Mutations in a minibinder against PEA-15

A proline at the start of a helix, just after a pair of loop arginines, marks this site on astrocytic phosphoprotein PEA-15 from Pongo abelii. The starting design, a 91-residue minibinder, gathered hydrophobic side chains around its ring. Nothing here was measured: every structure and every outcome is a computed prediction.

Target sequence: MAEYGTLLQDLTNNITLEDLEQLKSACKEDIPSEKSEEITTGSAWFSFLESHNKLDKDNLSYIEHIFEISRRPDLLTMVVDYRTRVLKISEEDELDTKLTRIPSAKKYKDIIRQPSEEEIIKLAPPPKKA

Starting binder: GSLRERLRRLFEKRRRKGYDLSDEDFEYYLEYAEEVRRNPSRRNELAREYWSKNFDKKYEKYSEEDRRAQIRIFVIMKREIDRIVDELLAQ

The predicted pose of the binder on its target:
């Protein structure tokens, strides 16, 4: 309980006004235009999400998604830390399992074979398009 | 052990689990770790800076789904690196 409030405060402390506009843009489909203008702080954004059942102490997946697509690994780290330490779920082990099962690039060569460990197919295929 | 040695052990552990971590990535993570050790109050800011500086361009051509997977790998590595740095600072 108190750790959840601390998480939201820490997230808010790391969300500038410019950051907040990016985060709101990422969830624009879920925020009416009128409400978007009223959301001027991270705390207000979190309160909005809570009131619309997109966030609570046991359900953080919506903001994790928003932080992923907004390229905020710093904020995502705070949420993952909370899930691991407070909810006491083996999230790291589950994440490790999921991260080792990505197919190699859909548009890139598939490197799945029976190799040494460094040749094992990873979650993120490597190459850039020319 | 030194920061580099601890980071190398972490790196090998995660590569054995199939994480997409190159030798070039190691040097980026080491640089991140050294900056966090020097400026621990800035670790969240540094994580964002190092992602943008070193990884966002690397994954520019990836699909959004694949890029999100790479962000998750970075978060996992950052969390372990932060723990290593905290242990060293406590010595």
């Amino acid at each position: 309980m108190a750790e959840y409030g601390t998480l939201l405060q820490d997230l808010t402390n790391n969300i500038t006004l410019e950051d907040l506009e990016q985060l709101k843009s990422a969830c624009k489909e879920d925020i009416p235009s009128e409400k978007s203008e009223e959301i001027t702080t991270g705390s207000a954004w979190f309160s909005f999400l809570e009131s619309h059942n997109k966030l609570d102490k046991d359900n953080l997946s919506y903001i994790e998604h928003i932080f992923e697509i907004s390229r905020r690994p710093d904020l995502l780290t705070m949420v993952v830390d909370y899930r691991t330490r407070v909810l006491k779920i083996s999230e790291e082990d589950e994440l490790d399992t999921k991260l080792t099962r990505i197919p190699s690039a859909k548009k890139y060569k598939d490197i799945i074979r029976q190799p040494s460990e460094e040749e094992i197919i990873k979650l993120a295929p490597p190459p850039k398009k020319a | 052990g030194s920061l580099r040695e601890r980071l190398r052990r972490l790196f090998e552990k995660r590569r054995r689990k199939g994480y997409d971590l190159s030798d070039e990535d190691f040097e980026y993570y080491l640089e991140y770790a050294e900056e966090v050790r020097r400026n621990p109050s800035r670790r969240n800011e540094l994580a964002r800076e190092y992602w943008s500086k070193n990884f966002d361009k690397k994954y520019e051509k990836y699909s959004e789904e694949d890029r999100r997977a790479q962000i998750r790998i970075f978060v996992i590595m950052k969390r372990e690196i932060d723990r290593i740095v905290d242990e060293l600072l406590a010595q």

That proline, target P73, touched binder W51, I71, F74 and V75. Along binder helix 4, R68, R72 and R79 paired with target carboxylates, while binder K17 and Y19 reached target D96. Each variant was made from, and compared with, the best design at the time, called the parent.

1. Y to W at position 19, together with I to F at position 71, was predicted to be slightly beneficial. In its binder loop, W19 kept the tyrosine's hydrogen bond to target D96 and added packing against E92 and L95. On helix 4, F71 retained the isoleucine's contacts with target R71 and P73 and extended to E68 and L76. Both larger side chains covered more surface, but the pose shifted and neither could be credited alone. This variant became the parent.

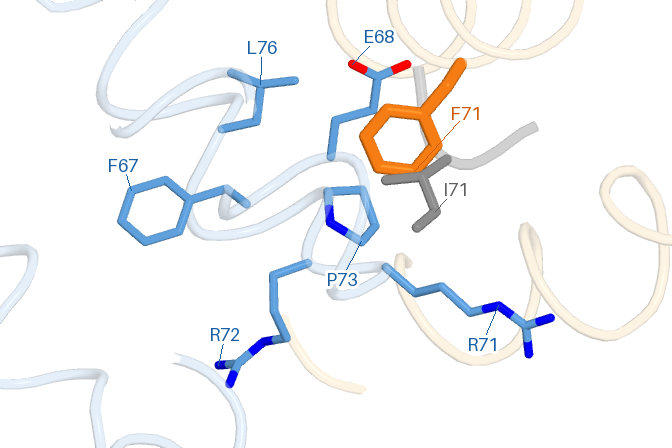
I to F at position 71, with the old side chain in gray, the new one in orange, and target residues including E68, R71, P73 and L76 in blue. Each close-up shows one of several predicted models, with close polar atoms joined by dashes; the text goes by what most predictions agree on, which may be fewer bonds.

2. With S to V at position 22, the modelled interface deteriorated. Neither residue made steady contact with the target from this loop. The binder moved, its R14 trading target E92 for E91 and its K17 losing the salt bridge to D96. A branched side chain may have altered the loop, but no direct contact explained the result.

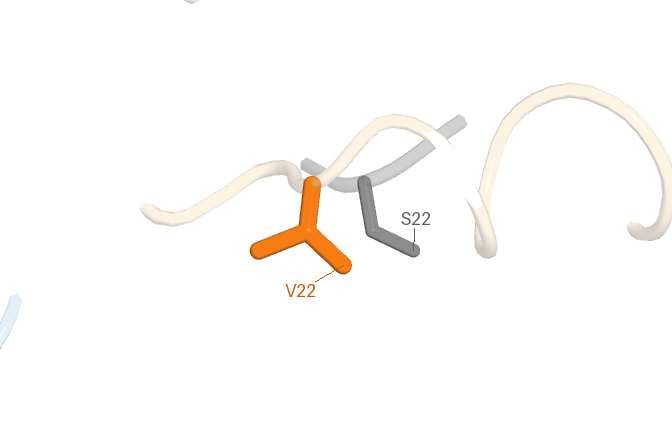
S to V at position 22, with the old binder laid onto the new pose and no target residue near enough to draw.

3. W to V at position 19 was predicted to be tolerated. Valine gave up the contacts with target E92, L95 and D96 and settled against L99, which binder K17 also reached in the shifted pose. This alternative packing may have offset the loss of the indole. The parent kept W19.

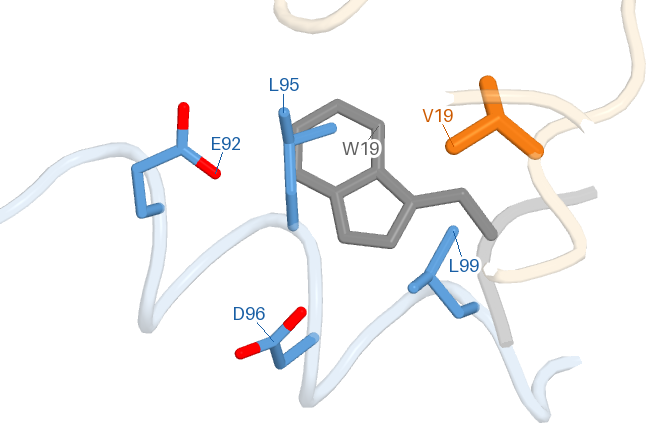
W to V at position 19, beside target E92, L95, D96 and L99.

4. F to K at position 71 was predicted to be severely damaging. Phenylalanine had lain against target E68, R71, P73 and L76, whereas the lysine variant could not be placed reliably, leaving its contacts unknown. Presumably a flexible, charged chain was a poor substitute for a ring next to proline, leucine and a positively charged arginine.

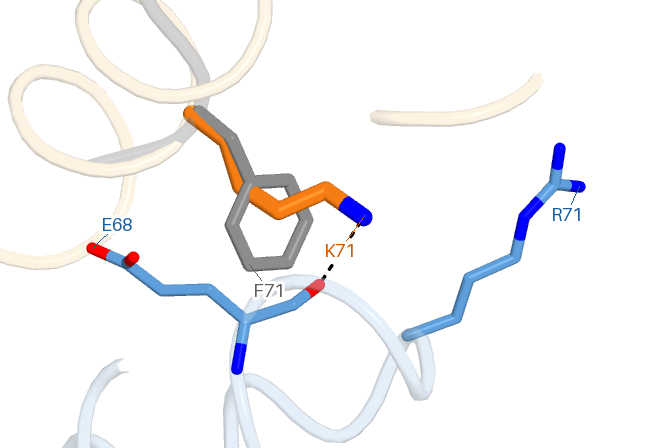
F to K at position 71, near target E68 and R71, with the old binder laid onto the new pose.

5. K to G at position 61 was neutral in the prediction. The loop lysine had only grazed target Y108, and glycine made similarly faint contact with Y108, K109 and I112. Binder Y62 and D66 found new contacts as the pose adjusted, but there was apparently little to lose or gain here, and the parent stood.

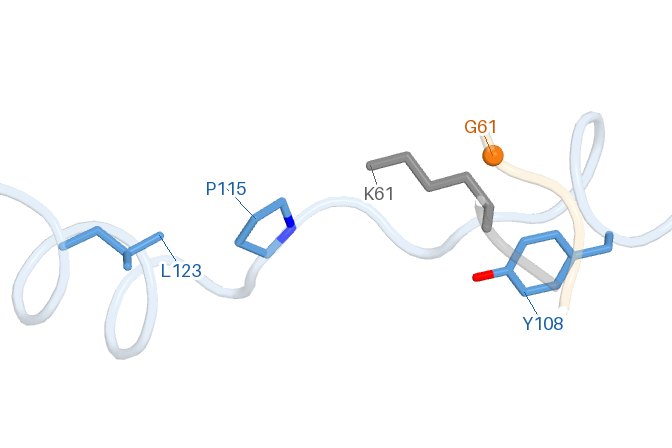
K to G at position 61, with target Y108, P115 and L123.

6. D to G at position 20 left the modelled interface about as good as before. The aspartate's packing against target P103 gave way to a hydrogen bond between the backbones of the glycine and target T100. Next door, binder W19 lost its hold on target E92 and D96, so gains and losses may have cancelled. The mutation was not kept.

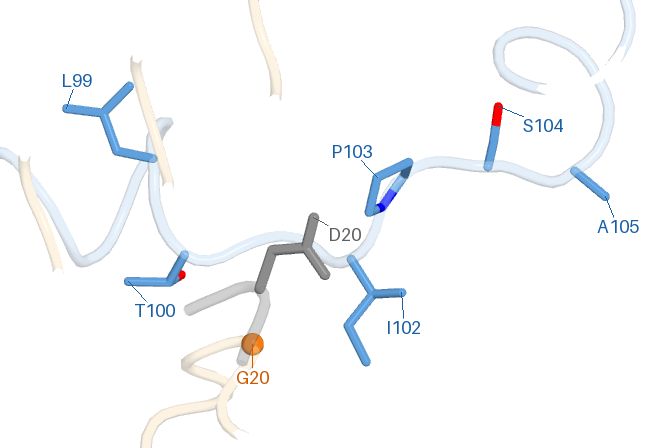
D to G at position 20, alongside the target stretch from L99 to A105.

7. A variant combining D to M at position 25 with K to M at position 61 was predicted to bind more weakly. Position 25, on helix 2, had no steady target contact before or after, and M61 merely brushed target K106 and L123. In the altered pose, binder R68 and R72 lost salt bridges to target E68 and E91, respectively. Neither methionine found much to pack against, though their effects could not be separated.

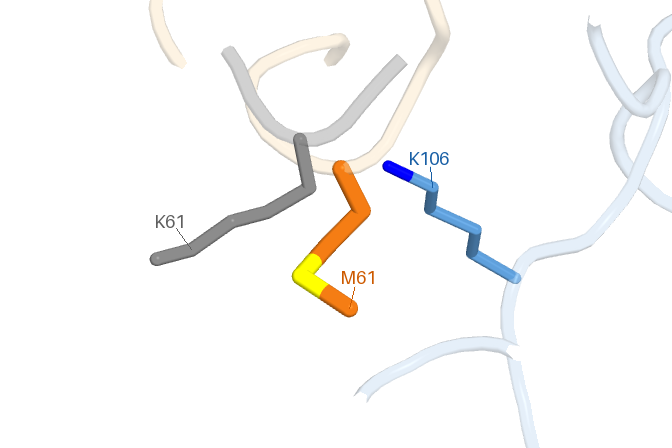
K to M at position 61, near target K106, with the old binder superposed on the new pose.

8. K to R at position 17 was predicted to be advantageous. From helix 1, arginine formed salt bridges with target D93 and D96, just as lysine had. Its broad guanidinium group may have spanned these carboxylates with better geometry, although the unchanged partners did not themselves explain the gain. R17 joined W19 and F71 in the new parent.

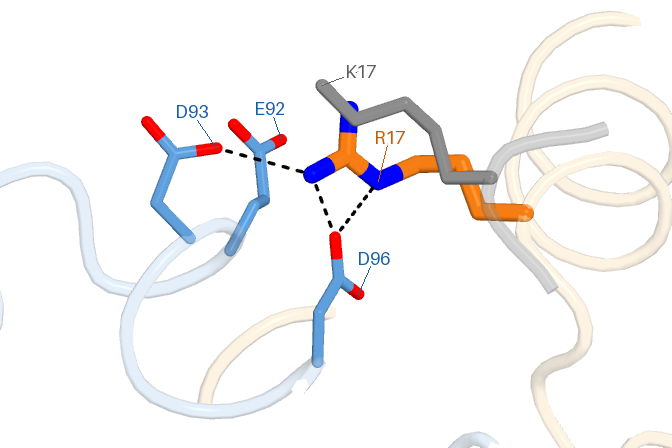
K to R at position 17, facing target E92, D93 and D96.

9. The modelled interface deteriorated sharply with W to Y at position 19, a return to the starting residue. Tryptophan had packed against target E92 and L95 and hydrogen-bonded to D96; tyrosine lay against D96 and T100 instead. Binder R17 lost its salt bridge to target D93, and binder R72 its bridge to target E64. Since valine had been tolerated in the earlier parent, the way the binder resettled seemed a likelier cause than smaller size alone.

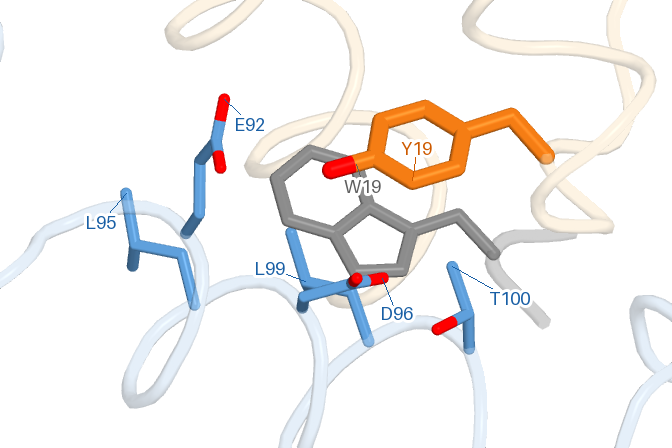
W to Y at position 19, among target E92, L95, D96, L99 and T100.

10. R to V at position 79 was predicted to be neutral. On helix 4, arginine had packed against target V80, D81 and T84 and formed a salt bridge with D81. Valine lost the charge pair but rested on T77, V80 and D81, suggesting that packing, perhaps helped by new contacts elsewhere, could substitute. The parent retained R79.

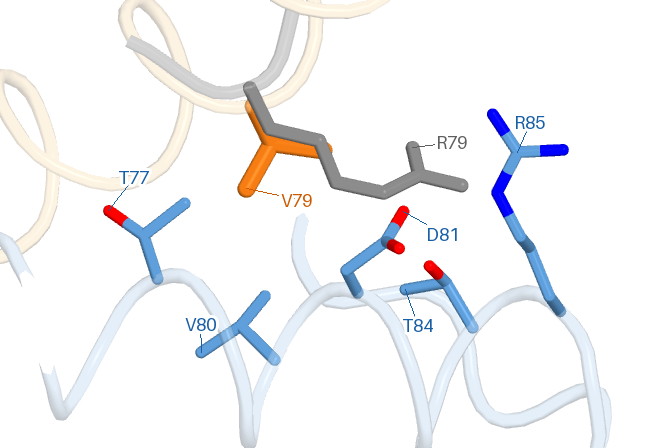
R to V at position 79, opposite target T77, V80, D81, T84 and R85.

11. Pairing W to Y at position 19 with K to Y at position 78 was predicted to be deleterious. Of the tryptophan's partners, Y19 kept only target L95, and Y78 lost the lysine's contact with target T77. Salt bridges from binder R68 and R79 also disappeared. The mutation at position 19 had been unfavorable alone and could have accounted for this, leaving the effect of Y78 uncertain.

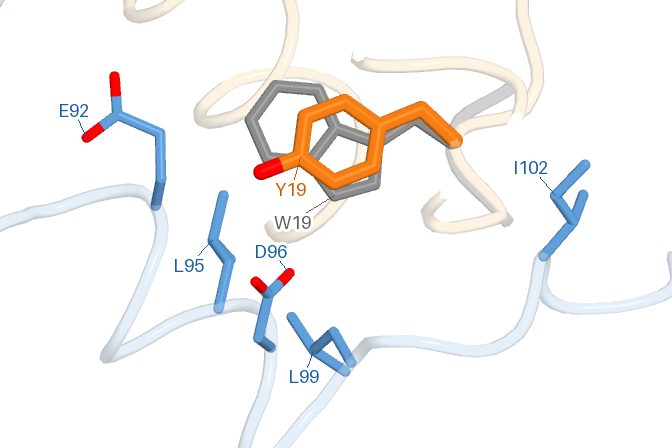
W to Y at position 19, with target E92, L95, D96, L99 and I102.

12. F to Y at position 55 and Y to Q at position 62 were together predicted to be tolerated. On helix 3, Y55 reached target R71, where phenylalanine had made no steady contact, while Q62 gave up the loop tyrosine's packing against target P103. One change may have balanced the other, and neither was carried forward.

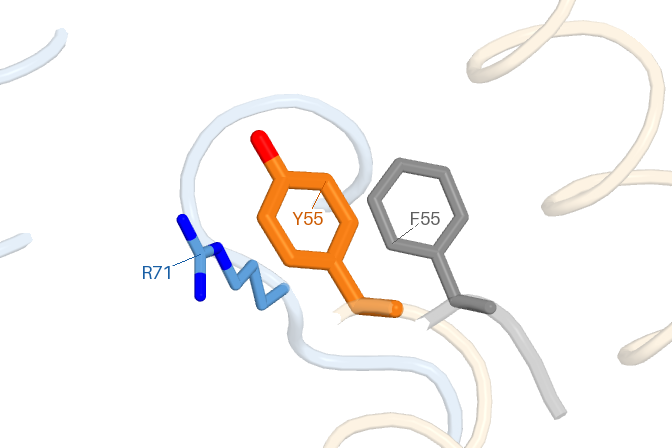
F to Y at position 55, next to target R71.

13. D to G at position 20, now in the parent carrying R17, gave a variant predicted to bind more weakly. Contact with target P103 was again lost, but this time glycine only skimmed T100 and I102, without the backbone hydrogen bond of variant 6. Binder F71 also slipped off target R71. The missing compensation may explain why the same mutation fared differently in this background.

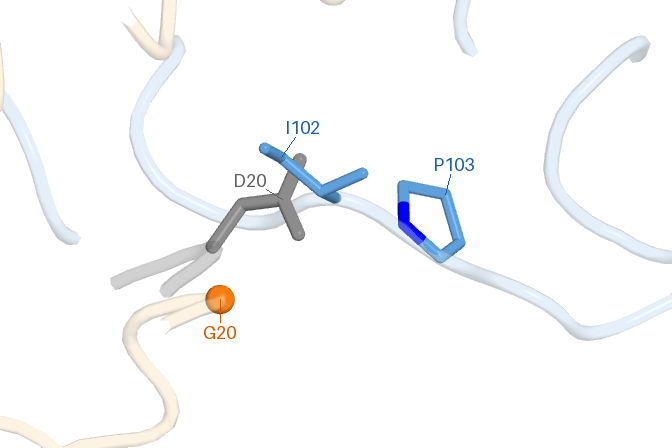
D to G at position 20, near target I102 and P103.

14. A to H at position 47, combined with V to Y at position 75, was predicted to be strongly deleterious. In the parent, A47 lay at the edge of target P73, and V75 nestled among target P73, L76, T77 and V80. No dependable arrangement of the complex emerged for the variant. Crowding around the proline was a plausible cause, but either larger residue, or both, could have been responsible.

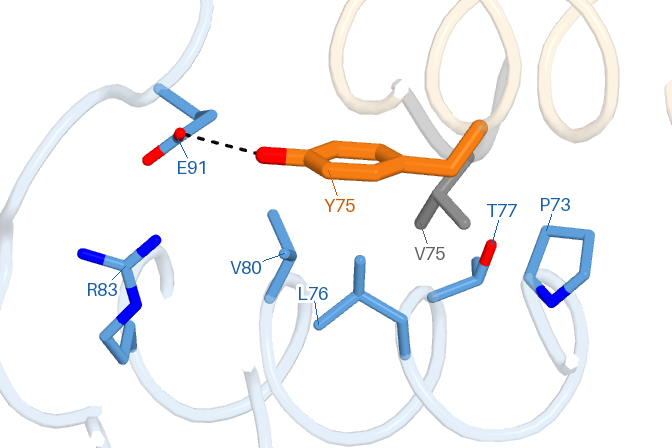
V to Y at position 75, with target residues including P73, L76, T77 and V80.

15. With Y to I at position 62 and I to K at position 76, the modelled interface deteriorated. Binder I62 lost the contact with target P103. K76 still packed against target E91 and L95, adding a salt bridge to E91 and a hydrogen bond to its backbone, but it also came close to target R83. Repulsion and the cost of partly burying a charge may have outweighed those bonds, although position 62 could have contributed too.

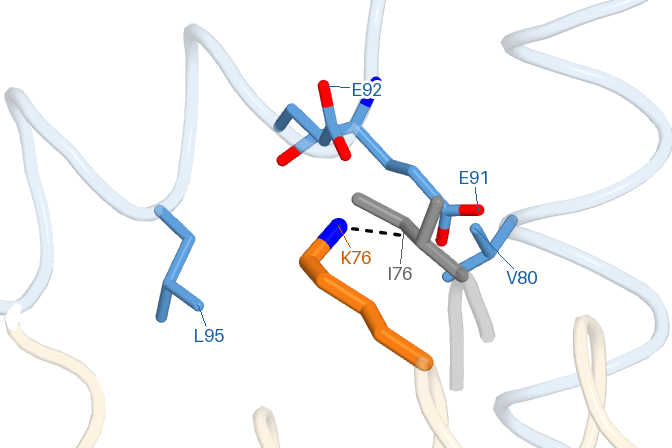
I to K at position 76, among target V80, E91, E92 and L95.

16. W to Y at position 19 along with F to Q at position 55 was predicted to be damaging. Y19 hydrogen-bonded to target D96 but left E92 and L95 to pack against D96 and T100, and the salt bridges from binder helix 1 rearranged. Position 55 had no steady target contact with either residue. The result agreed with the other returns to tyrosine, without isolating the role of Q55.

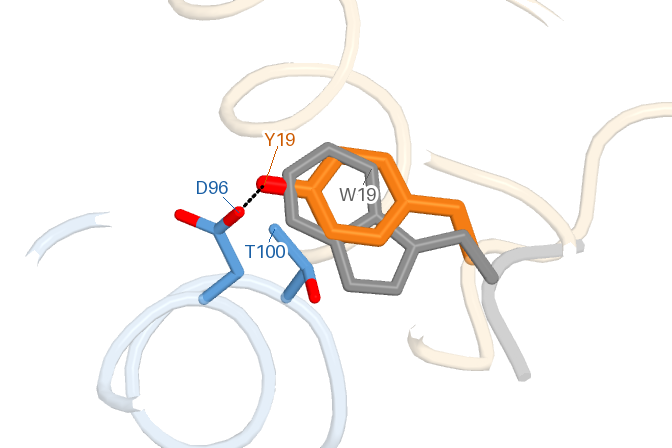
W to Y at position 19, beside target D96 and T100, with the old binder laid onto the new pose.

17. After F to W at position 71, the binder was predicted to bind far more weakly. Tryptophan kept all of the phenylalanine's partners, added target F67 and hydrogen-bonded to E68, so the local contacts did not explain the decline. On helix 3, however, binder N44 lost its hydrogen bond to target N14, and binder R48 its salt bridge to target D74. The larger ring may have fitted only by displacing the binder.

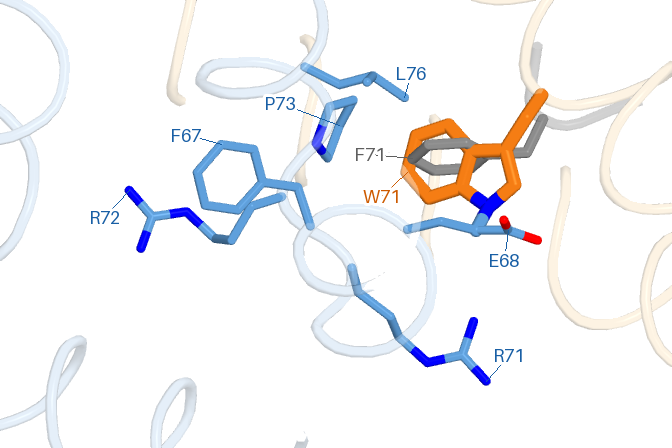
F to W at position 71, against target F67, E68, R71, R72, P73 and L76.

18. The modelled interface improved with K to I at position 78. Lysine had packed against target T77, which isoleucine touched only lightly, and the shifted pose brought binder A47 against target D74. Removing a charge beside the hydrophobic contacts may have helped the helices settle, though the contacts offered little explanation. The mutation was kept.

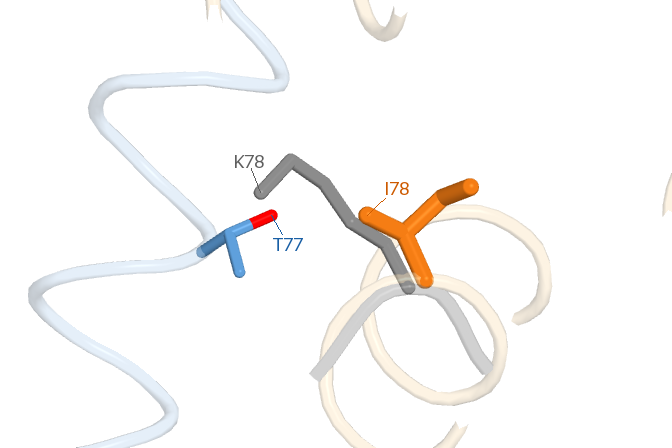
K to I at position 78, near target T77, with the old binder superposed on the new pose.

Variant 18 was the best design overall. It carried K to R at position 17, Y to W at position 19, I to F at position 71 and K to I at position 78. Its interface was modelled with confidence, and it was predicted to bind far more tightly than the starting design.

Final binder: GSLRERLRRLFEKRRRRGWDLSDEDFEYYLEYAEEVRRNPSRRNELAREYWSKNFDKKYEKYSEEDRRAQFRIFVIMIREIDRIVDELLAQ

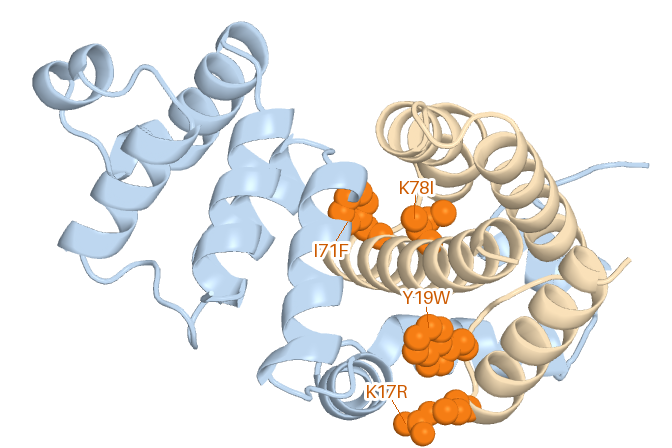
The whole final complex, with the target in pale blue, the binder in pale orange and the side chains that differ from the start as orange spheres.

The predictions favored a closely fitted hydrophobic face on binder helix 4, with F71, F74 and V75 around target P73. Phenylalanine suited position 71, where both lysine and tryptophan were very costly, and enlarging positions 47 and 75 together also fared very badly. Isoleucine was preferred to lysine at position 78 and remained at position 76, where lysine was tried only in an unfavorable pair.

At the target's acidic stretch from E92 to D96, the predictions favored arginine at binder position 17 for the aspartates and tryptophan at position 19 against E92 and L95. Valine was tolerated at 19 in an earlier parent, but every variant restoring tyrosine lost ground. Complementary charges surrounded these patches, with binder R14, R48, R68 and R72 meeting target carboxylates and binder D56 meeting target R71, while the salt bridge from binder R79 was replaceable. The models argued against extra charge or bulk in the central patch, and against assuming that loop positions such as 20 and 22 were free to change because they touched the target little or not at all.